Engineer: What surface does this nanobody cover? Its target is a UPF0029 domain-containing protein from Burkholderiaceae.

Target sequence: MRAYTDAIANAMQSAQRVERIAYTELAIEIDYSDETRVRHWLDQHGHTLAASAYGMKVGLVVRLPASTEASARNELRDLTHGRGVFRDVE

Starting nanobody: QVQLQESGGGLVQAGGSLTLSCAVSGLTISNYAMGWFRQAPGKEREFVAAIVVRVGWRYYTDSVKGRFTISRDNAKNTVFLQMNSLKPEDTAVYYCAAVPFRVGLPVDREGEYDYWGQGTQVTVSS

This is the structural model for those sequences.
């Protein structure tokens, strides 16, 4: 009984040390002409759209793994031909 | 209870300036889009400006671009509308409004906004 219970507790503690993905939010303003390409990019990478706003431009808040933020910024900049403007999320 | 209280309206000469304030209680503006709308006598209420507070995205109707600036002070839970180079056509009751920031938010649609202030009168004399 005790040895079996201890093995389960150790396994649960080891599972708690399994990699945890840290997420961040990336905010970008884009032209309407870029929206379809950016949304396709989100789908290709499995990133989620946390929020968005529409007016003179399209504002997108993307939730993605923190480890991918730098590459995502570069890819989105290239995808929007430099028109995309990034903002800090507060 | 959510309350939006506009202030700062008044009578001003054409070319002058005014700053409107919208003090908010009962919600935290950082989770909201905050808008200014105006209604002139005999006209429908129209969009003026909005800010998505958390990210700082700012939107303006064409007739006020370059003259009006929307801003916020999160510590005071307050939104501002700085109005410069005022014209008689800017005469209206100005309303502050709030809507939760979400996916697919068209910030310039009054029907999207959940909370409204009572309005403050701005009169621009020629």
């Amino acid at each position: 009984m005790r040895a079996y219970t201890d093995a389960i507790a150790n396994a649960m503690q080891s599972a708690q040390r399994v990699e945890r993905i840290a997420y961040t939010e990336l905010a970008i303003e884009i032209d309407y002409s870029d929206e379809t390409r950016v949304r396709h990019w989100l789908d290709q990478h499995g990133h989620t759209l946390a929020a968005s706003a529409y007016g003179m431009k399209v504002g997108l808040v993307v939730r993605l793994p923190a480890s991918t933020e730098a590459s995502a910024r570069n890819e989105l900049r290239d995808l929007t031909h430099g028109r995309g403007v990034f903002r800090d999320v507060e | 209870q959510v309350q939006l209280q506009e202030s700062g309206g008044g009578l001003v000469q054409a070319g002058g300036s005014l700053t409107l304030s919208c003090a908010v209680s009962g919600l935290t503006i950082s989770n909201y889009a905050m808008g200014w709308f105006r209604q002139a006598p005999g006209k429908e209420r129209e969009f003026v400006a909005a800010i998505v507070v958390r990210v700082g995205w700012r939107y303006y109707t064409d007739s006020v671009k370059g003259r009006f600036t929307i801003s916020r002070d999160n510590a005071k839970n307050t939104v501002f509308l700085q109005m410069n180079s005022l014209k008689p056509e800017d005469t209206a009751v100005y309303y502050c409004a709030a809507v939760p920031f979400r996916v697919g938010l068209p910030v310039d649609r009054e029907g999207e906004y959940d909370y409204w202030g009572q309005g403050t009168q701005v009169t621009v004399s020629s």

Analyst: It covers several beta strands, a connecting loop and the end of the target chain shown, mainly through its CDR2 and CDR3 loops. The structures, and every verdict on binding, are computed rather than measured. Numbering is sequential along each chain, with no antibody scheme.

Engineer: Binder R58 in CDR2 only grazes target M56. R to I at position 58: good idea or bad idea for binding?

Analyst: Good idea. Predicted affinity rises sharply, and this variant becomes the current lead. I58 also just grazes M56, while binder V103 gains packing against target L49. The local contacts don't explain so large a gain.

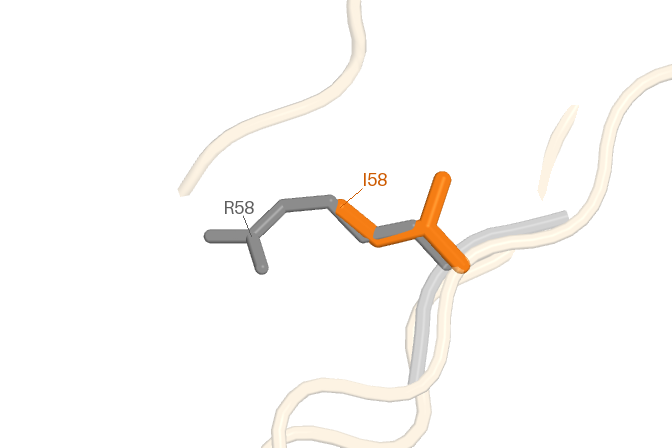
R to I at position 58, with the old side chain gray and the new one orange; target residues, blue in other close-ups, are too distant to appear. These views use one predicted model apiece and draw its polar contacts as dashes; the text counts only contacts that most of the models share.

Engineer: Binder V55 rests against target V89. Does V to T at position 55 strengthen binding?

Analyst: Yes, modelled binding strengthens, and the mutation is carried forward. T55 lightly brushes target A27, V61, R87 and D88. A similarly sized but more polar side chain may suit this partly charged spot.

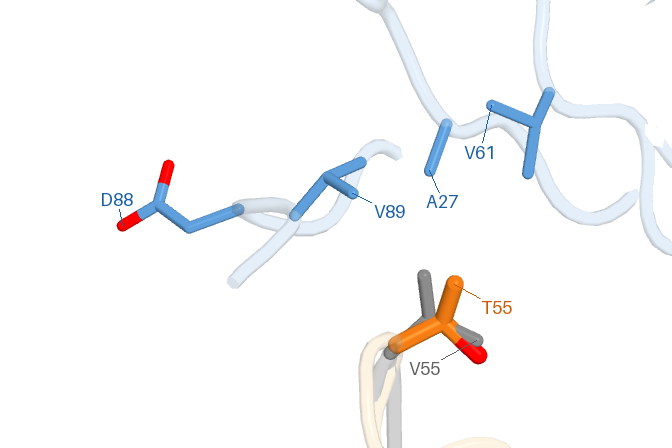
V to T at position 55, with target A27, V61, D88 and V89.

Engineer: In CDR3, R102 shares a backbone hydrogen bond with target S52. How does binding shift, if at all, with R to Y at position 102?

Analyst: It shifts downward in the prediction, so R102 stays. The backbone bond survives, but binder K65 loses its packing with target M56, and binder V103 with target L49. The cost may be indirect.

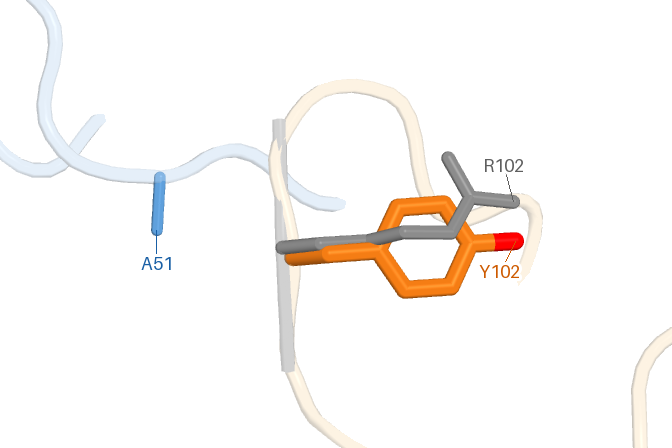
R to Y at position 102, with target A51.

Engineer: Binder G56 skims target R87, and the backbone of binder G104 hydrogen-bonds to target S52. G to N at position 56 with G to A at position 104: good or bad?

Analyst: Bad; predicted binding drops, and both glycines stay. N56 still skims R87 and A104 adds a backbone bond to S52, but binder V103 loses its packing with target L49. Either glycine might allow a useful loop shape.

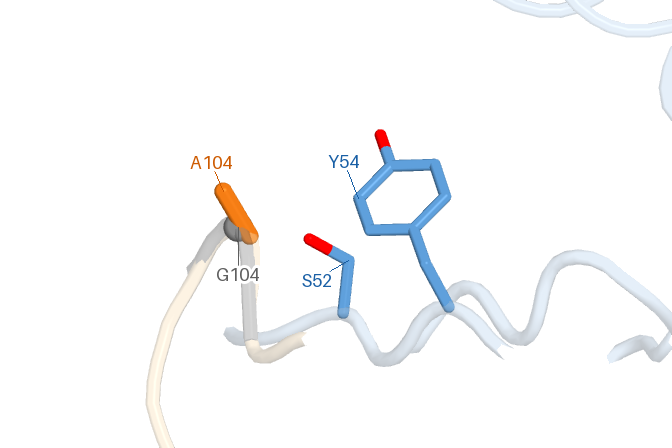
G to A at position 104, with target S52 and Y54.

Engineer: Binder F101 covers target A51, S52, A53 and V61, while binder V103 meets target L49 and A51. Do F to L at position 101 and V to F at position 103 strengthen binding?

Analyst: No, computed binding gets much weaker. L101 keeps only A51, F103 adds target A50, and binder R102 loses its bond to S52. Losing the ring at 101 may outweigh the added packing, though either mutation could be responsible.

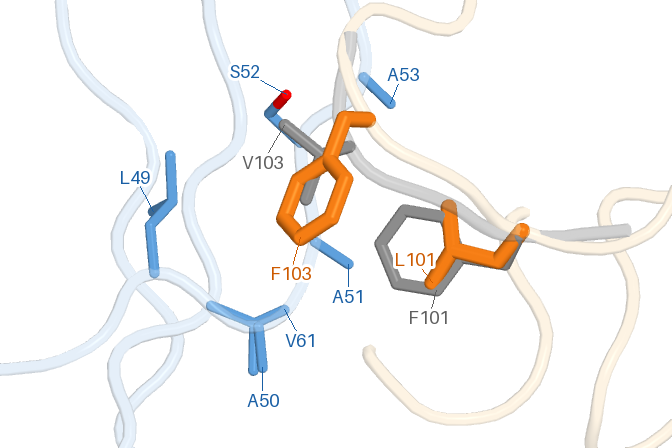
F to L at position 101 and V to F at position 103, with target L49 through A53 and V61.

Engineer: Binder W57 lies across target A27, E29, A53, G59, L60 and V61, and binder P106 grazes target Y54. How does binding shift with W to F at position 57 and P to V at position 106?

Analyst: Predicted binding shifts upward, and both mutations join the current lead. F57 gives up A53 but adds target I28 and R87, while V106 still grazes Y54. Binder Y59 now packs against target A53 and hydrogen-bonds to its backbone, and binder T55 settles against A27. The smaller ring may make room for its neighbors, but this pair doesn't isolate that.

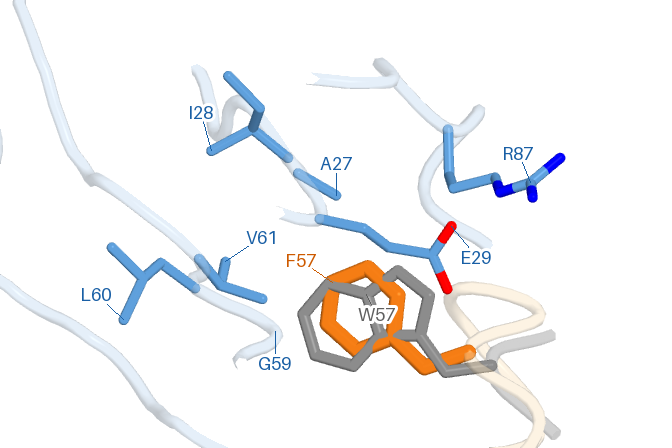
W to F at position 57, with target A27 through E29, G59 through V61 and R87.

Engineer: With F57 on that patch, consider F to W at position 57, keeping V106. Good idea or bad?

Analyst: Bad; modelled affinity falls, so F57 stays. Tryptophan reclaims target A53 and loses I28 and R87, and the recent gains of binder Y59 and T55 disappear. This isolates a preference for phenylalanine, probably because the larger ring competes with Y59 for space.

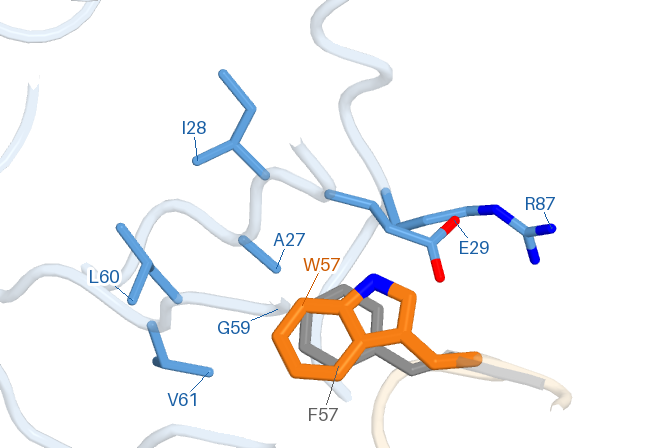
F to W at position 57, with target A27 through E29, G59 through V61 and R87.

Engineer: Binder Y59 contacts target A53, G55 and K57, with that hydrogen bond to A53. Does Y to F at position 59 strengthen binding?

Analyst: No, predicted binding stays about the same, and the current lead stands. F59 keeps the packing without the hydrogen bond, suggesting that the ring matters more than the hydroxyl.

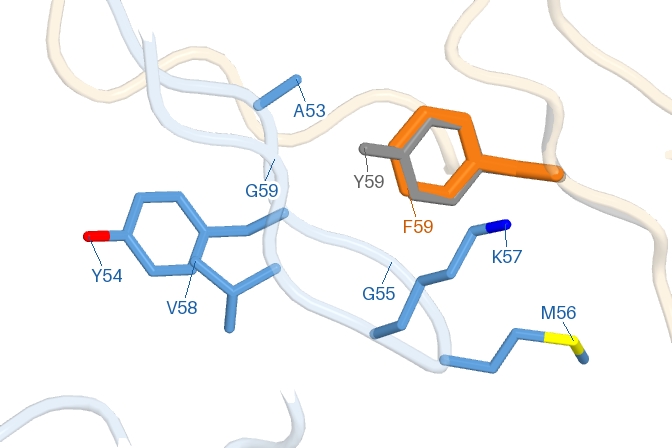
Y to F at position 59, with target A53 through G59.

Engineer: Binder T55 sits against target A27. Can you tell me how binding shifts with T to I at position 55?

Analyst: It shifts far downward in the model. I55 reaches target A27, V61 and V89, but binder F57 loses target L60 and V61, and binder Y59 loses its hydrogen bond. The extra bulk seems to unseat the neighboring rings.

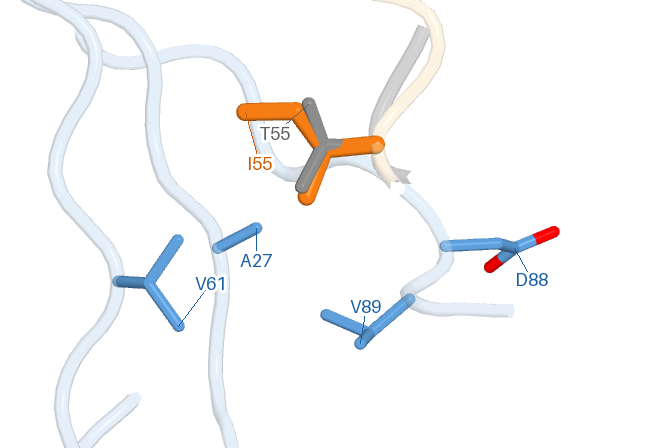
T to I at position 55, with target A27, V61, D88 and V89.

Engineer: Binder F101 still covers target A51 through A53 and V61, and binder V103 meets L49 and A51. F to H at position 101 with V to I at position 103: good or bad?

Analyst: Bad; expected binding drops steeply. H101 keeps only A51, I103 adds target A50, and binder F57 and Y59 both lose packing. A smaller, polar ring may suit this largely nonpolar patch poorly, although added bulk at 103 could also hurt.

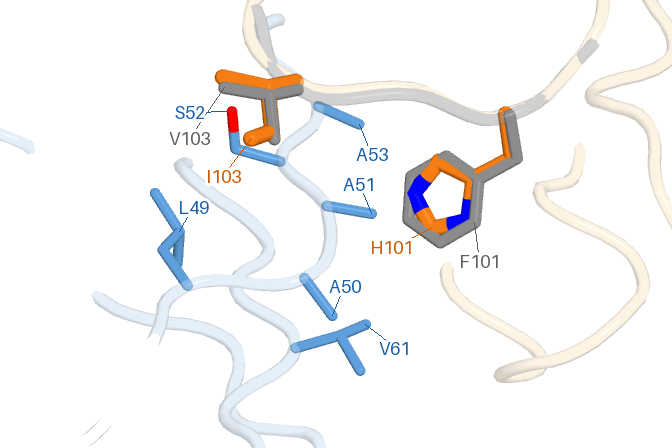
F to H at position 101 and V to I at position 103, with target L49 through A53 and V61.

Engineer: Binder Y59 lies along target A53, G55 and K57, and binder V103 against L49 and A51. Do Y to K at position 59 and V to P at position 103 strengthen binding?

Analyst: No, predicted binding is far weaker. The variant cannot be placed reliably, so its contacts are unknown. Lysine removes a ring and proline restricts the backbone, and either might disrupt the fit.

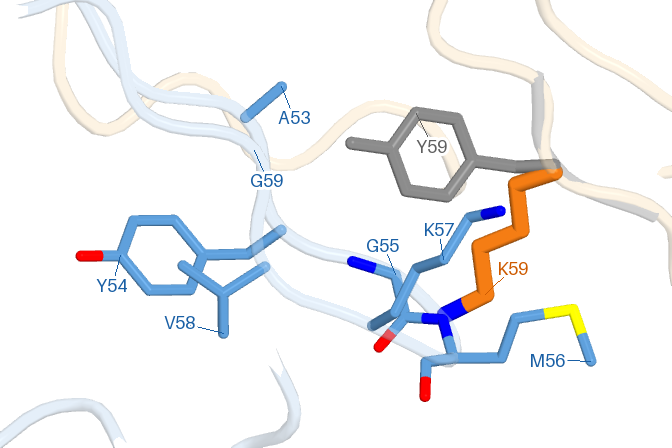
Y to K at position 59, overlaid on the earlier design's pose, with target A53 through G59.

Engineer: Binder R54 forms a salt bridge with target E25 and a backbone bond with E90. Binder L105 pairs its backbone with target S52 and Y54. How does binding shift with R to H at position 54 and L to Q at position 105?

Analyst: Sharply downward, by the prediction, with no trustworthy arrangement of the complex. Histidine is shorter and mostly neutral, so it probably cannot keep the salt bridge, but Q105 may share the blame.

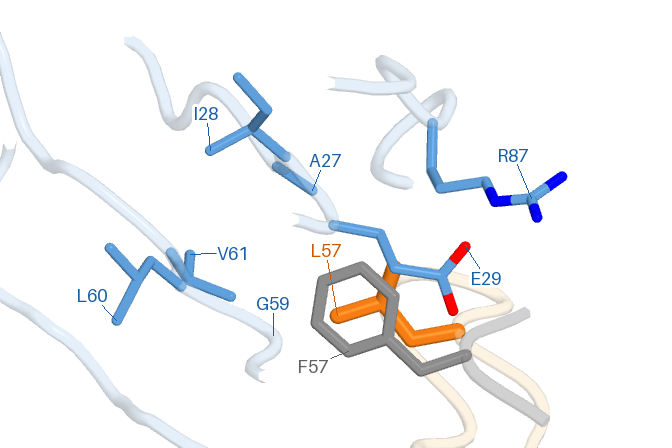
F to L at position 57, with target A27 through E29, G59 through V61 and R87.

Engineer: That pair belongs after another variant, also made from the current lead. Binder F57 spans target A27 through E29, G59 through V61 and R87, and binder G104 bonds to target S52. F to L at position 57 with G to N at position 104: good or bad?

Analyst: Bad; computed binding drops steeply, and the placement is too uncertain to give contacts. Losing either the flat ring or glycine's flexibility could explain it. Neither this pair nor the H54 and Q105 pair that follows it is carried forward.

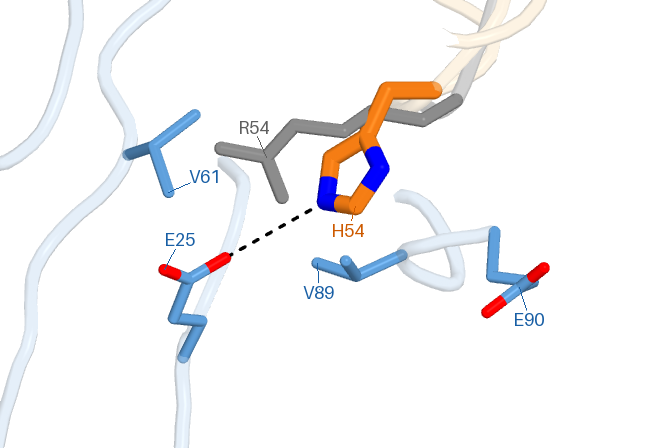
R to H at position 54, with target E25, V61, V89 and E90.

Engineer: Binder R54 retains its bonds to target E25 and E90, and binder V106 skims target Y54. Do R to Y at position 54 and V to I at position 106 strengthen binding?

Analyst: No, modelled binding gets much weaker. The tyrosine hydrogen-bonds to E25, keeps the backbone bond and packs against target E25, V89 and E90, while I106 remains peripheral. Binder F57 and Y59 lose contacts. The missing salt bridge is a plausible cause, though not isolated.

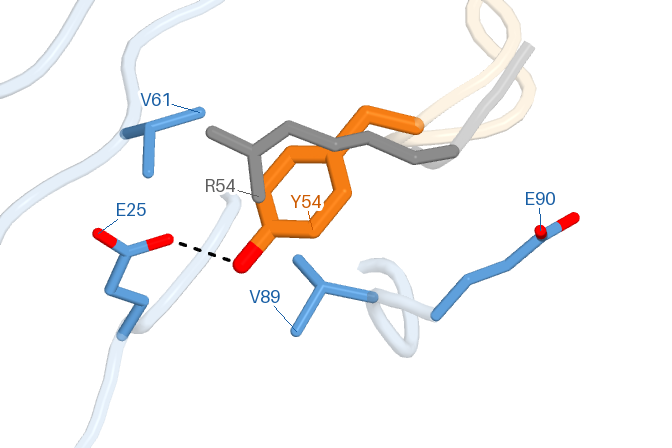
R to Y at position 54, with target E25, V61, V89 and E90.

Engineer: Binder Y59 contacts target A53, G55 and K57, and binder R102 bonds to target S52. How does binding shift with Y to W at position 59 and R to T at position 102?

Analyst: Predicted binding hardly shifts, so the current lead stands. W59 keeps the packing and bonds to the backbone of K57 instead of A53, while T102 keeps its backbone bond. Preserving those features may be enough.

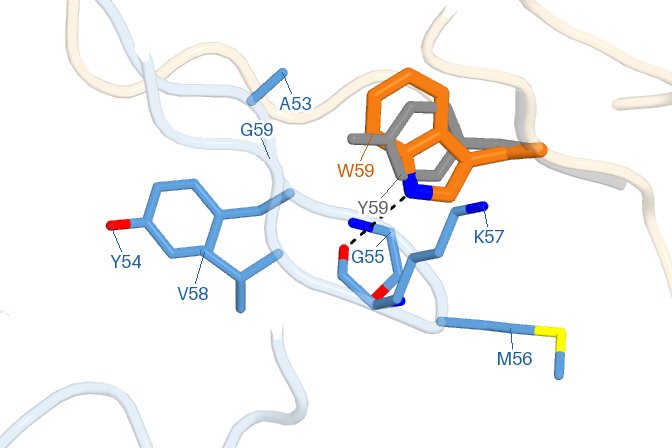
Y to W at position 59, with target A53 through G59.

Engineer: Binder F57 bridges the target strands bearing A27 and V61. F to L at position 57 alone: good or bad?

Analyst: Bad; predicted affinity falls sharply. L57 retains only target E29, G59 and R87. Leucine is hydrophobic but apparently lacks the flat face needed to cover these strands.

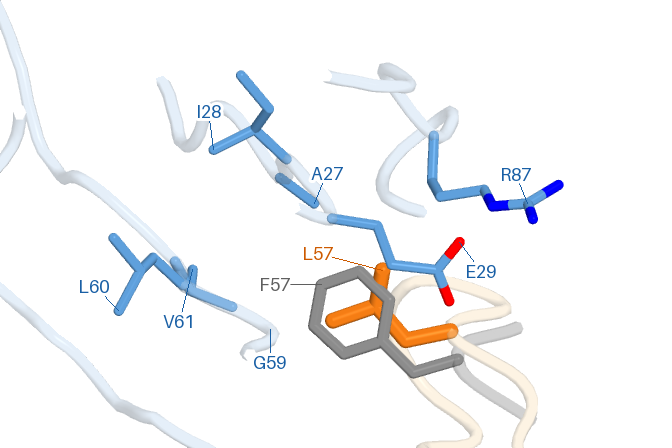
F to L at position 57, with target A27 through E29, G59 through V61 and R87.

Engineer: Binder F101 rests on target A51, S52, A53 and V61. Does F to Q at position 101 strengthen binding?

Analyst: No, computed binding weakens. Q101 merely brushes A51, and binder F57 loses target V61. This single mutation suggests that a nonpolar ring at 101 both covers the patch and supports nearby packing.

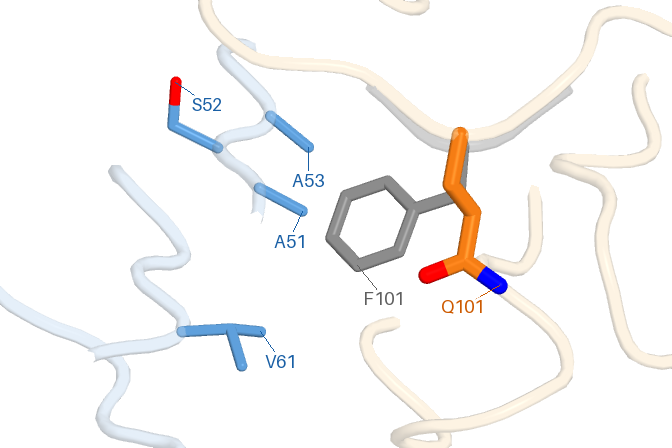
F to Q at position 101, with target A51, S52, A53 and V61.

Engineer: Which design comes out best overall?

Analyst: The current lead, carrying V to T at position 55, W to F at position 57, R to I at position 58 and P to V at position 106. It is predicted to bind far better than the start, with a confidently modelled interface.

Final sequence: QVQLQESGGGLVQAGGSLTLSCAVSGLTISNYAMGWFRQAPGKEREFVAAIVVRTGFIYYTDSVKGRFTISRDNAKNTVFLQMNSLKPEDTAVYYCAAVPFRVGLVVDREGEYDYWGQGTQVTVSS

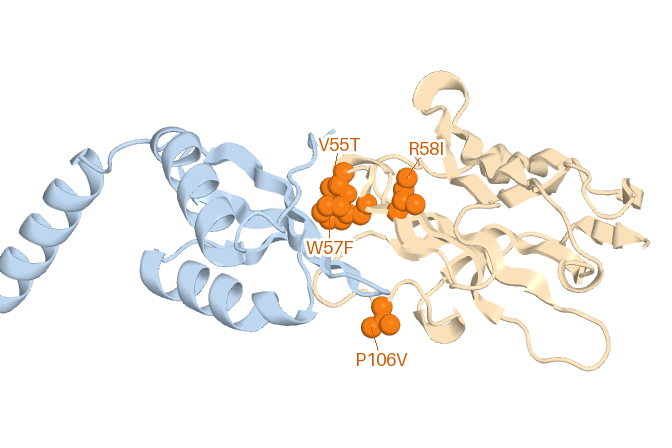
The final complex, with the target pale blue, the binder pale orange and side chains that differ from the start as orange spheres.

Engineer: What does this target want from a binder?

Analyst: The predictions favor aromatic rings lying across its strands: phenylalanine at binder positions 57 and 101, and tyrosine, phenylalanine or tryptophan at 59. They favor compact threonine at 55 and, for unclear reasons, isoleucine over arginine at 58. Binder R54 pairs with target E25, while the CDR3 backbone at 102, 104, 105 and 107 hydrogen-bonds along target S52 and Y54.

They argue against extra bulk at binder position 55, tryptophan or leucine at 57, glutamine at 101 and tyrosine at 102. Keeping binder R54, G56, V103, G104 and L105 looks prudent, though that evidence comes from paired mutations. Above all, they disfavor adding contacts at one position at the expense of its neighbors' fit.